Designing a minibinder against the putative metallo-hydrolase YflN

A binder for this site on YflN, a putative metallo-hydrolase from the Asgard group, has to satisfy two kinds of chemistry at once. A helical stretch of the target exposes nonpolar side chains, while the surface nearby mixes loops and charged groups that need polar partners if they are covered. The starting design is a helical minibinder of 86 residues. Nothing here has been measured: every structure and outcome is a computed prediction.

The target sequence, possibly one domain of the protein, is: MKIFENVYLVPGHINSYLIERENHCVLIDTGMSRSAKSIIQTKKSNFPEKSLEAVLLTHAHLDHIAGLETLGQLYGPEVVCHEDEKPYIIKSAKLPPREKFIGRTMGIFEIFMSSSGYTIDRIVVDGEVVHGLKVYHLPGHTPGTIALEDMETRALFCGDIVNSNKKGNAILPPSRMFAIDFGQALKASIKMLQMSKPTALFPGHGKPIIEPKEAIEAYLEKYS

The starting binder is: MSEEEIRFAIAFAPLDIAIKGFKEEKKKVTETGDLDQLANETEVIKGYHVELLSKYKKFQRRKATGGDDDDDDDDDDVEEESENIL

Backbone model:
Amino acid sequence: MKIFENVYLVPGHINSYLIERENHCVLIDTGMSRSAKSIIQTKKSNFPEKSLEAVLLTHAHLDHIAGLETLGQLYGPEVVCHEDEKPYIIKSAKLPPREKFIGRTMGIFEIFMSSSGYTIDRIVVDGEVVHGLKVYHLPGHTPGTIALEDMETRALFCGDIVNSNKKGNAILPPSRMFAIDFGQALKASIKMLQMSKPTALFPGHGKPIIEPKEAIEAYLEKYS
Amino acid sequence: MSEEEIRFAIAFAPLDIAIKGFKEEKKKVTETGDLDQLANETEVIKGYHVELLSKYKKFQRRKATGGDDDDDDDDDDVEEESENIL
């Protein structure tokens, strides 16, 4: 579903985003394994002739990376993540446990559901521009969590650094249940929102927020 | 028992524990708190449940067919079953 100038929301239990460019597209996060079908269908319905040039991963949680196997086989995109997140995606190391019991148990589940590591083609660092998206390294939810700012539209893809409600009119703090370091994640959310003036906010969960100035001001008043 | 059968047996236990724990947390938050965050967290746990069931059903079909039939992965039943877990 087209939700902004060049941005399509992929339907599912988590948000993935297709960014349309002149001759190609770029994907932000891959959802669960079954999300790959929804991503493929969204691409085929809207720009079937454009290549999937790149996949940018906000972080290594299963619900953001599990579509990589199918998409890699079908499209062969350049797979990109932050250097601090790579060990957890290629499975050369295990993510630190989440703080809360429910989250730790989900982390154990992730270990057993991952068959092998995923391939990473390119690593990035804070401040780098990749595929027209500026990287902000904002650790806390995971060690290598990033936000991505589209340099043309100033739309901000924030993964799970913040989320939104179902109405798309309020910014929610990081999930205490799922964060690896909630205190750091909360500081990262405040830093991200203080240093950006995005035209749209595209979280990993909840409804995207167009023209988020008032929602950002309310969030910072409450949490900073 | 095959390695894959062992993986599924082990994977069901931690997810079941997470679901049971989340149901208890949901009761507390519904009485006192922030329903918006709870709604997002519910969708995450449903997605994890869908992931497990979808892969398990594909494993069962592959085992039952000897690996010859892989034509149908229609997931409507998995989505509906996962909707009811919480």

All substitutions are in the binder. Each variant is built from, and compared with, the best design so far, called the reference.

I45R changes an isoleucine in the binder's second helix that rests against target Met106. The variant ranks worse than the starting design. The arginine still reaches Met106, but the binder's first helix loses contacts with target Thr105 and Phe109. A long, charged side chain probably fits this nonpolar spot poorly and disturbs the packing around it.

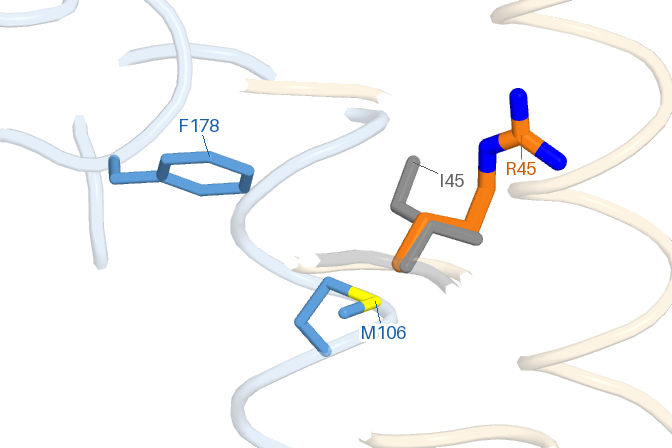
The I45R substitution near Met106 and Phe178, with the old side chain in gray, the new one in orange and target residues in blue. In every panel, a dashed line is a polar contact in that particular model; some don't hold up in repeat predictions, and the text doesn't count them.

Q37M replaces a second-helix glutamine that hydrogen-bonds to the backbone of target Pro173. Predicted affinity is about the same. Methionine gives up that bond and lies against target Leu172 and Ser175, so the new packing may offset the lost polar contact.

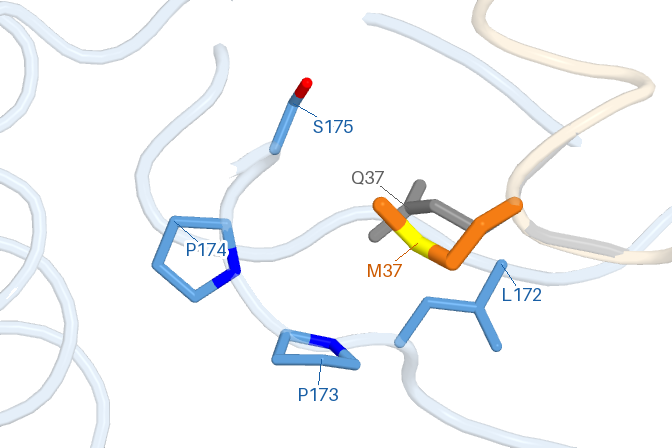
Q37M beside target Leu172, Pro173, Pro174 and Ser175.

In the first helix, P14L replaces a proline that touches target Thr105, Ile108 and Phe109. This substitution is predicted to stabilize the complex, and the variant becomes the reference. Leucine keeps those partners and adds target Phe112. The extra packing may help, but so may the removal of proline, which lacks the backbone NH needed for regular helical hydrogen bonding.

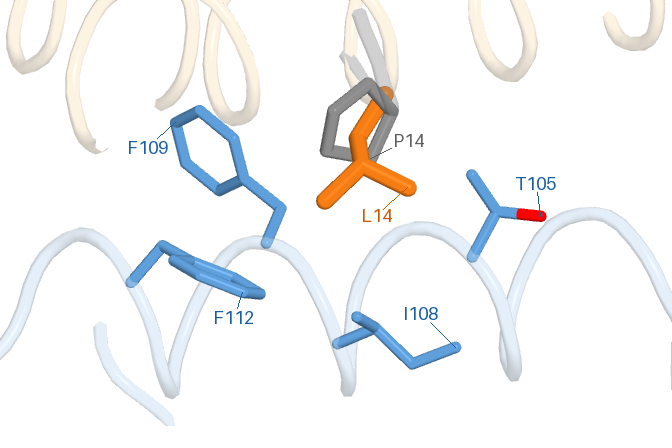
P14L with target Thr105, Ile108, Phe109 and Phe112.

L14A/L15I/G21A shortens that leucine, alters its neighbor on target Phe109, and replaces a glycine that only grazes target Ile102. The variant scores level with the reference. Binder Ala14 retains only Phe109, as does Ile15, while Ala21 meets target Phe101 and Ile102. Either the new contacts compensate, or escaping proline matters more at position 14 than size does.

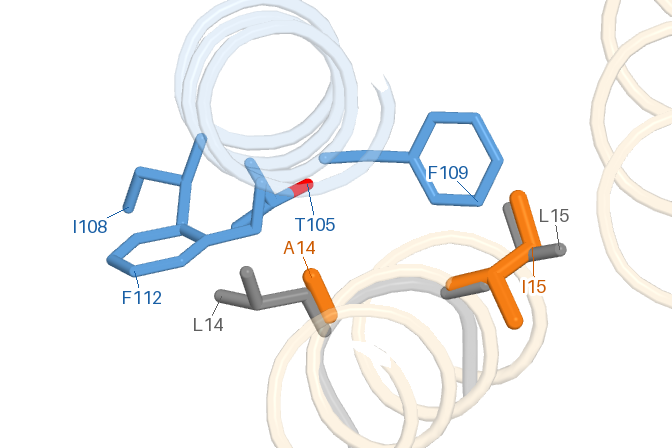
L14A and L15I facing target Thr105, Ile108, Phe109 and Phe112.

V50A trims a second-helix valine lying against target Arg34. The ranking hardly moves. Alanine is nearly out of reach of the arginine, which suggests that the valine's contact contributes little.

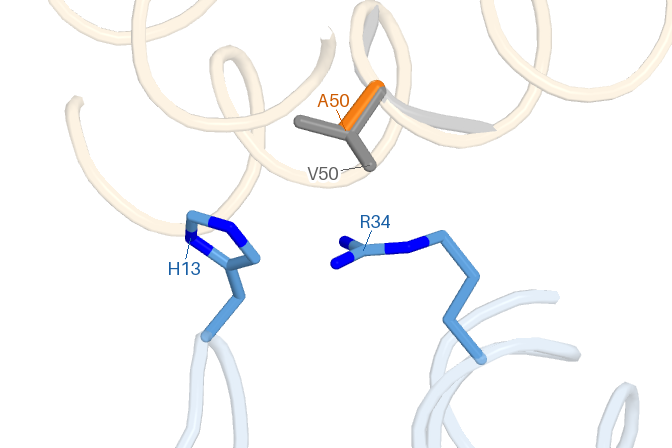
V50A near target His13 and Arg34.

L14V/V44I/D73E changes the leucine on the target's nonpolar helix, a valine against target Phe178 and His205, and a loop aspartate at the fringe of target Lys37. No clear change in affinity is predicted. Binder Val14 loses Phe112, Ile44 keeps the same partners, and Glu73 remains peripheral. In this combination too, position 14 manages without leucine's full reach.

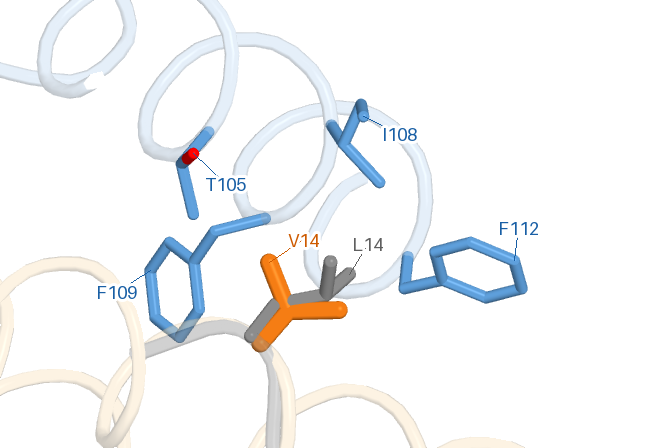
L14V alongside target Thr105, Ile108, Phe109 and Phe112.

R7T/N40T/E43I replaces an arginine on target Phe112, an asparagine that touches target His205 and bonds to the Ser164 backbone, and a glutamate bonded to target His13. The result ranks alongside the reference. The new residues still touch Phe112, His205 and His13, but the hydrogen bonds at binder positions 40 and 43 disappear. Such bonds may offer little over bonds to water, although a new one between binder Asp36 and target Asn165 could be compensating.

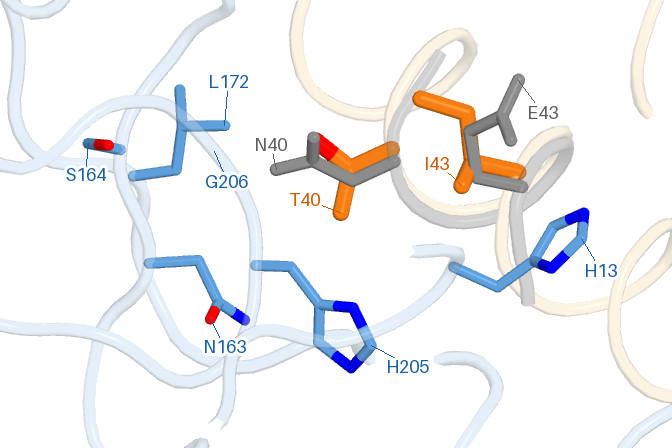
N40T and E43I with target residues including His13, Ser164 and His205.

G21A/Y48E/K55R changes the glycine near target Ile102, a lysine on target Met113, and a second-helix tyrosine. That tyrosine sits among target Met32, Leu62, Asp63, Met106 and Phe109 and hydrogen-bonds to target Glu110. The variant scores neither above nor below the reference. Binder Ala21 again meets Phe101 and Ile102, and Arg55 keeps Met113, but Glu48 loses the hydrogen bond and brings negative charge close to Asp63 and Glu110. The contacts do not readily explain why this is tolerated, and the other substitutions may mask a cost.

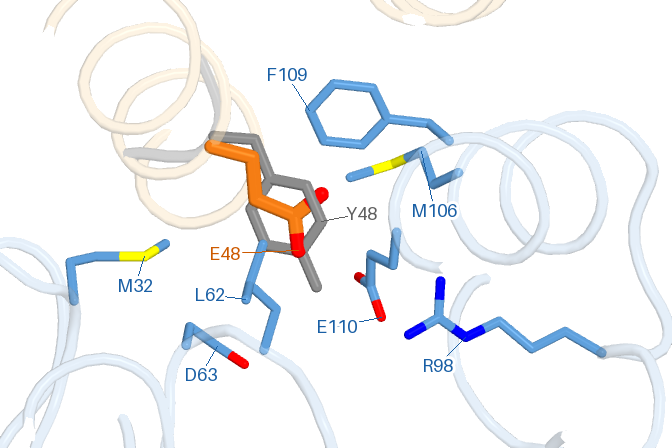
Y48E among target residues including Met32, Asp63, Met106, Phe109 and Glu110.

E51M replaces a second-helix glutamate that hydrogen-bonds to both the side chain and backbone of target Ser33. Predicted affinity is essentially unchanged. Methionine lies against target Ser33, Leu62 and Met113, apparently trading polar bonds for nonpolar packing of similar worth.

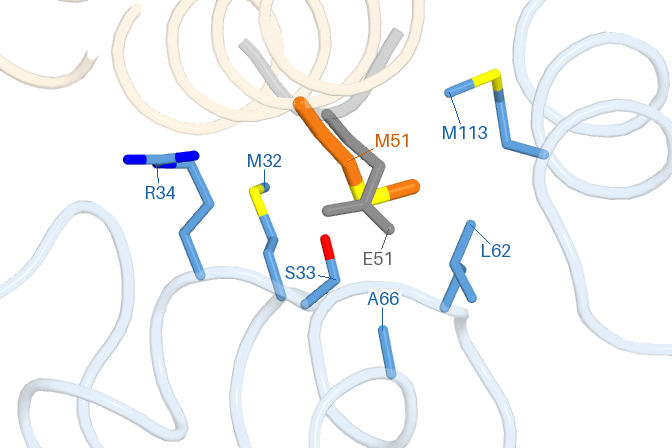
E51M near target residues including Ser33, Leu62 and Met113.

I10V/E43S/Y48W alters an isoleucine on target Phe112, the glutamate bonded to target His13, and the tyrosine bonded to target Glu110. This variant ranks about even with the reference. Binder Val10 keeps Phe112 and Ser43 still bonds to His13, while Trp48 adds target Met113 but loses the bond to Glu110. The site seems to have room for a larger ring without clearly rewarding it.

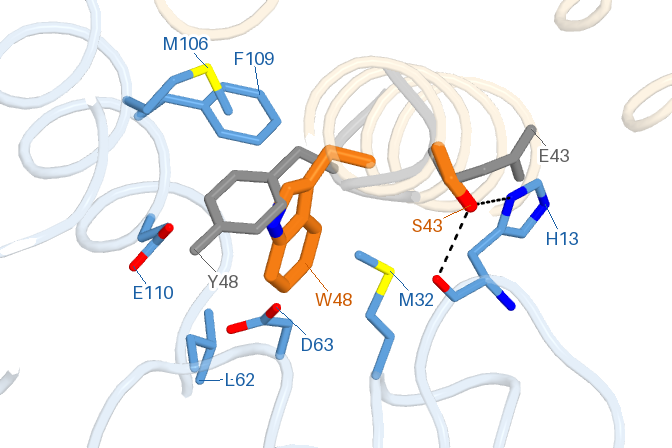
Y48W and E43S with target residues including His13, Met106, Phe109 and Glu110.

D36Q/D76A/V78L changes an aspartate against target Asn165 and Leu172, along with two third-helix residues near target Arg34, the aspartate faintly touching it and the valine resting on it. The complex is predicted to be about as stable as before. Binder Gln36 keeps its partners, Ala76 has no lasting contact, and Leu78 only skims Arg34. These positions probably bear little of the load.

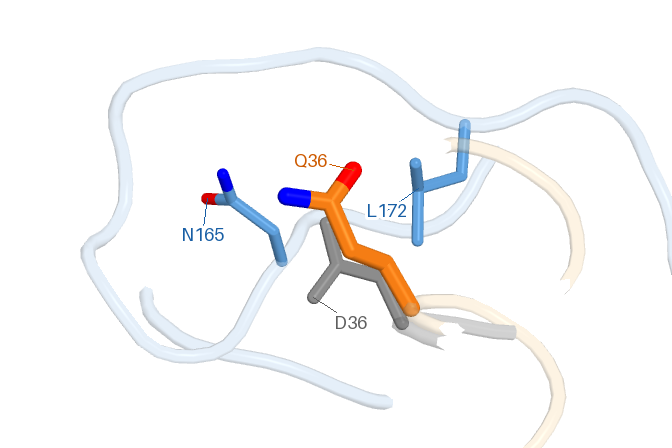
D36Q next to target Asn165 and Leu172.

N40Q/E51R/D73Y replaces the asparagine bonded to target Ser164, the glutamate bonded to target Ser33, and the aspartate at the edge of target Lys37. Predicted affinity is lower. Binder Gln40 adds a bond to target Asn163, and Tyr73 stays marginal. Arg51 leaves Ser33 for target Met32, Leu62 and the Met113 backbone, to which binder Lys55 no longer bonds. Since methionine was tolerated at position 51, losing the Ser33 bonds is an unlikely sole cause. Positive charge in these largely nonpolar surroundings is a plausible one, though the three substitutions cannot be separated.

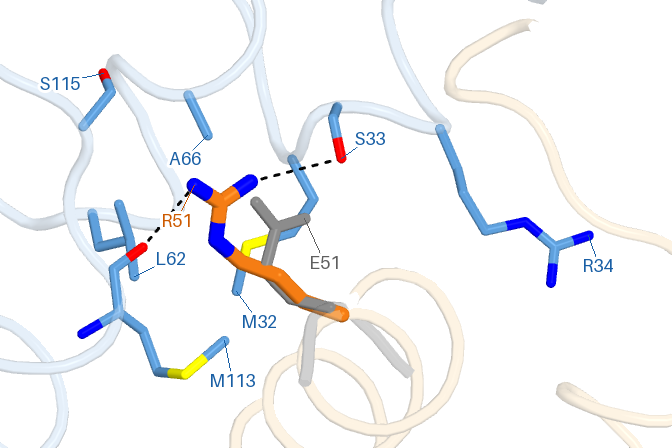
E51R with target residues including Met32, Ser33, Leu62 and Met113.

V78A shortens the third-helix valine that rests on target Arg34. The variant ties with the reference. Alanine makes no persistent target contact, so this patch of packing appears dispensable.

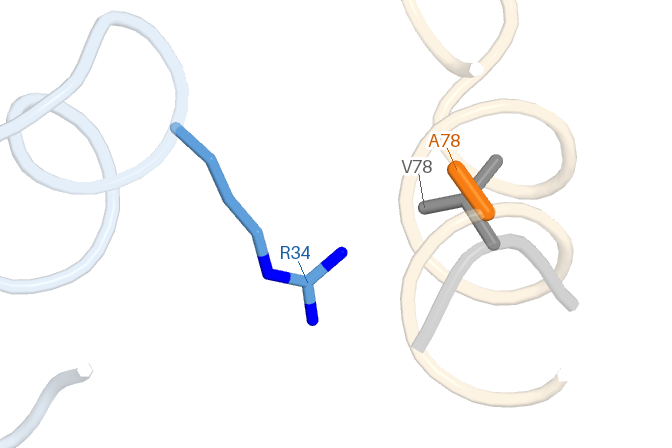
V78A near target Arg34.

F22L replaces a first-helix phenylalanine in contact with target Met177. The ranking is much the same. Leucine preserves the contact, suggesting that it does not require an aromatic ring.

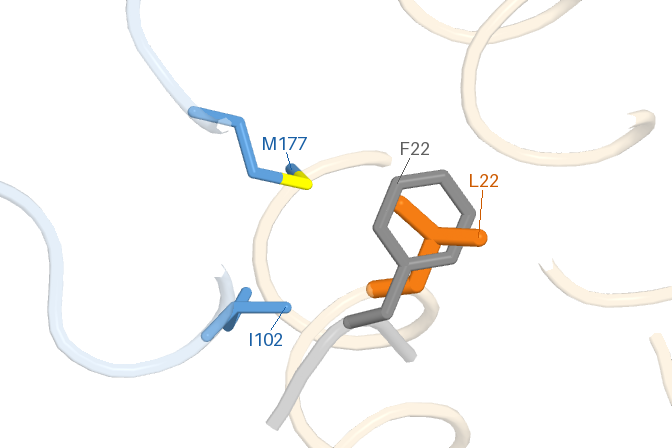
F22L beside target Ile102 and Met177.

A11M/V50A/E51D changes a first-helix alanine facing target Phe109 and Met113, the valine on target Arg34, and the glutamate bonded to target Ser33. The variant scores above the reference and takes its place, with all three substitutions carried forward. Binder Met11 keeps the alanine's partners and also reaches target Phe112, while the shorter Asp51 bonds to the backbones of Ser33 and Arg34. Ala50 has little contact, and V50A alone made no difference earlier. The gain therefore probably comes from fuller nonpolar packing at position 11, a carboxylate better placed for backbone NH groups at position 51, or both.

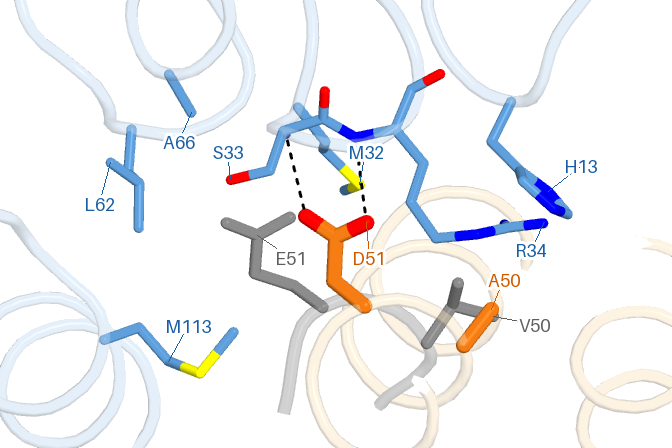
E51D and V50A with target residues including His13, Ser33 and Arg34.

L52F enlarges a second-helix leucine that touches target Phe109 and Met113. Predicted affinity matches that of the new reference. The ring finds the same partners, so leucine may already cover the available surface.

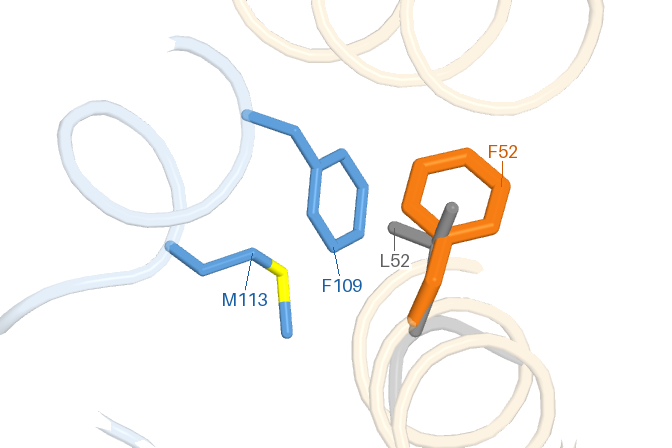
L52F against target Phe109 and Met113.

I10E replaces the first-helix isoleucine resting on target Phe112. It is predicted to destabilize the complex. Glutamate makes no stable target contact, and binder Leu14 loses target Phe109. Valine kept the Phe112 contact in an earlier variant with no overall penalty, so the likely problem is putting a charge where a nonpolar group covered the ring.

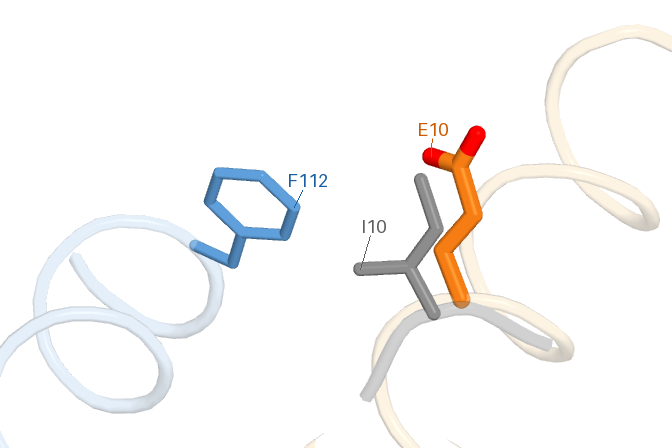
I10E near target Phe112.

G21A/E25K/H49A changes a glycine and a glutamate that both brush target Ile102, plus a histidine with no consistent target contact. The variant ranks no better or worse than the reference. Binder Ala21 meets target Phe101 and Ile102, Lys25 lies against Ile102, and Ala49 stays clear of the target. Added contacts at this end of the helix seem to bring little.

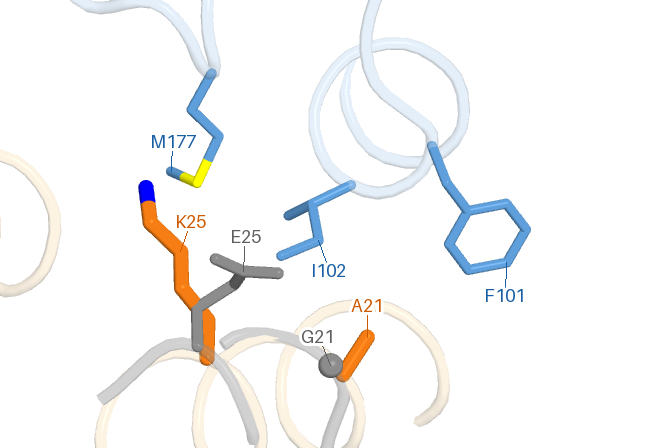
G21A and E25K near target Phe101, Ile102 and Met177.

The best design overall carries A11M/P14L/V50A/E51D. It ranks better than the start, and its interface is predicted with confidence.

Its sequence is: MSEEEIRFAIMFALLDIAIKGFKEEKKKVTETGDLDQLANETEVIKGYHADLLSKYKKFQRRKATGGDDDDDDDDDDVEEESENIL

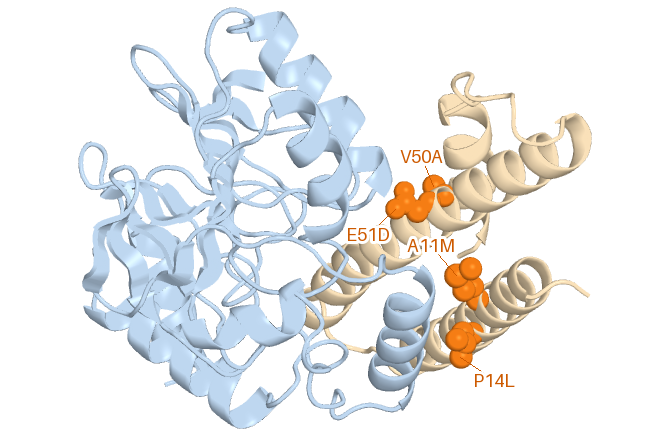
The whole final complex, with the target in pale blue, the binder in pale orange, and side chains that differ from the start as orange spheres.

The predictions favor nonpolar coverage of the target helix bearing Thr105, Met106, Ile108, Phe109, Phe112 and Met113. Binder Ile10, Met11, Leu14, Leu15 and Leu52 supply much of it. Position 10 prefers a nonpolar side chain, and position 14 does better with leucine than proline, although alanine and valine are tolerated in combinations. Methionine at 11 and aspartate at 51, bonded to the backbones of target Ser33 and Arg34, are favored as a set whose separate contributions are unknown.

Around this patch, binder Tyr48 sits by target Asp63 and Glu110, though neither its ring nor its hydroxyl appears essential. Binder Glu41 bonds to target Ser175, and Asp75 and Glu79 form salt bridges with target Arg34, but these three remain untested. Binder positions 22, 37, 50 and 78 accept changes with little predicted effect. The predictions argue against glutamate at 10, arginine at 45, proline at 14 and, less certainly, arginine at 51.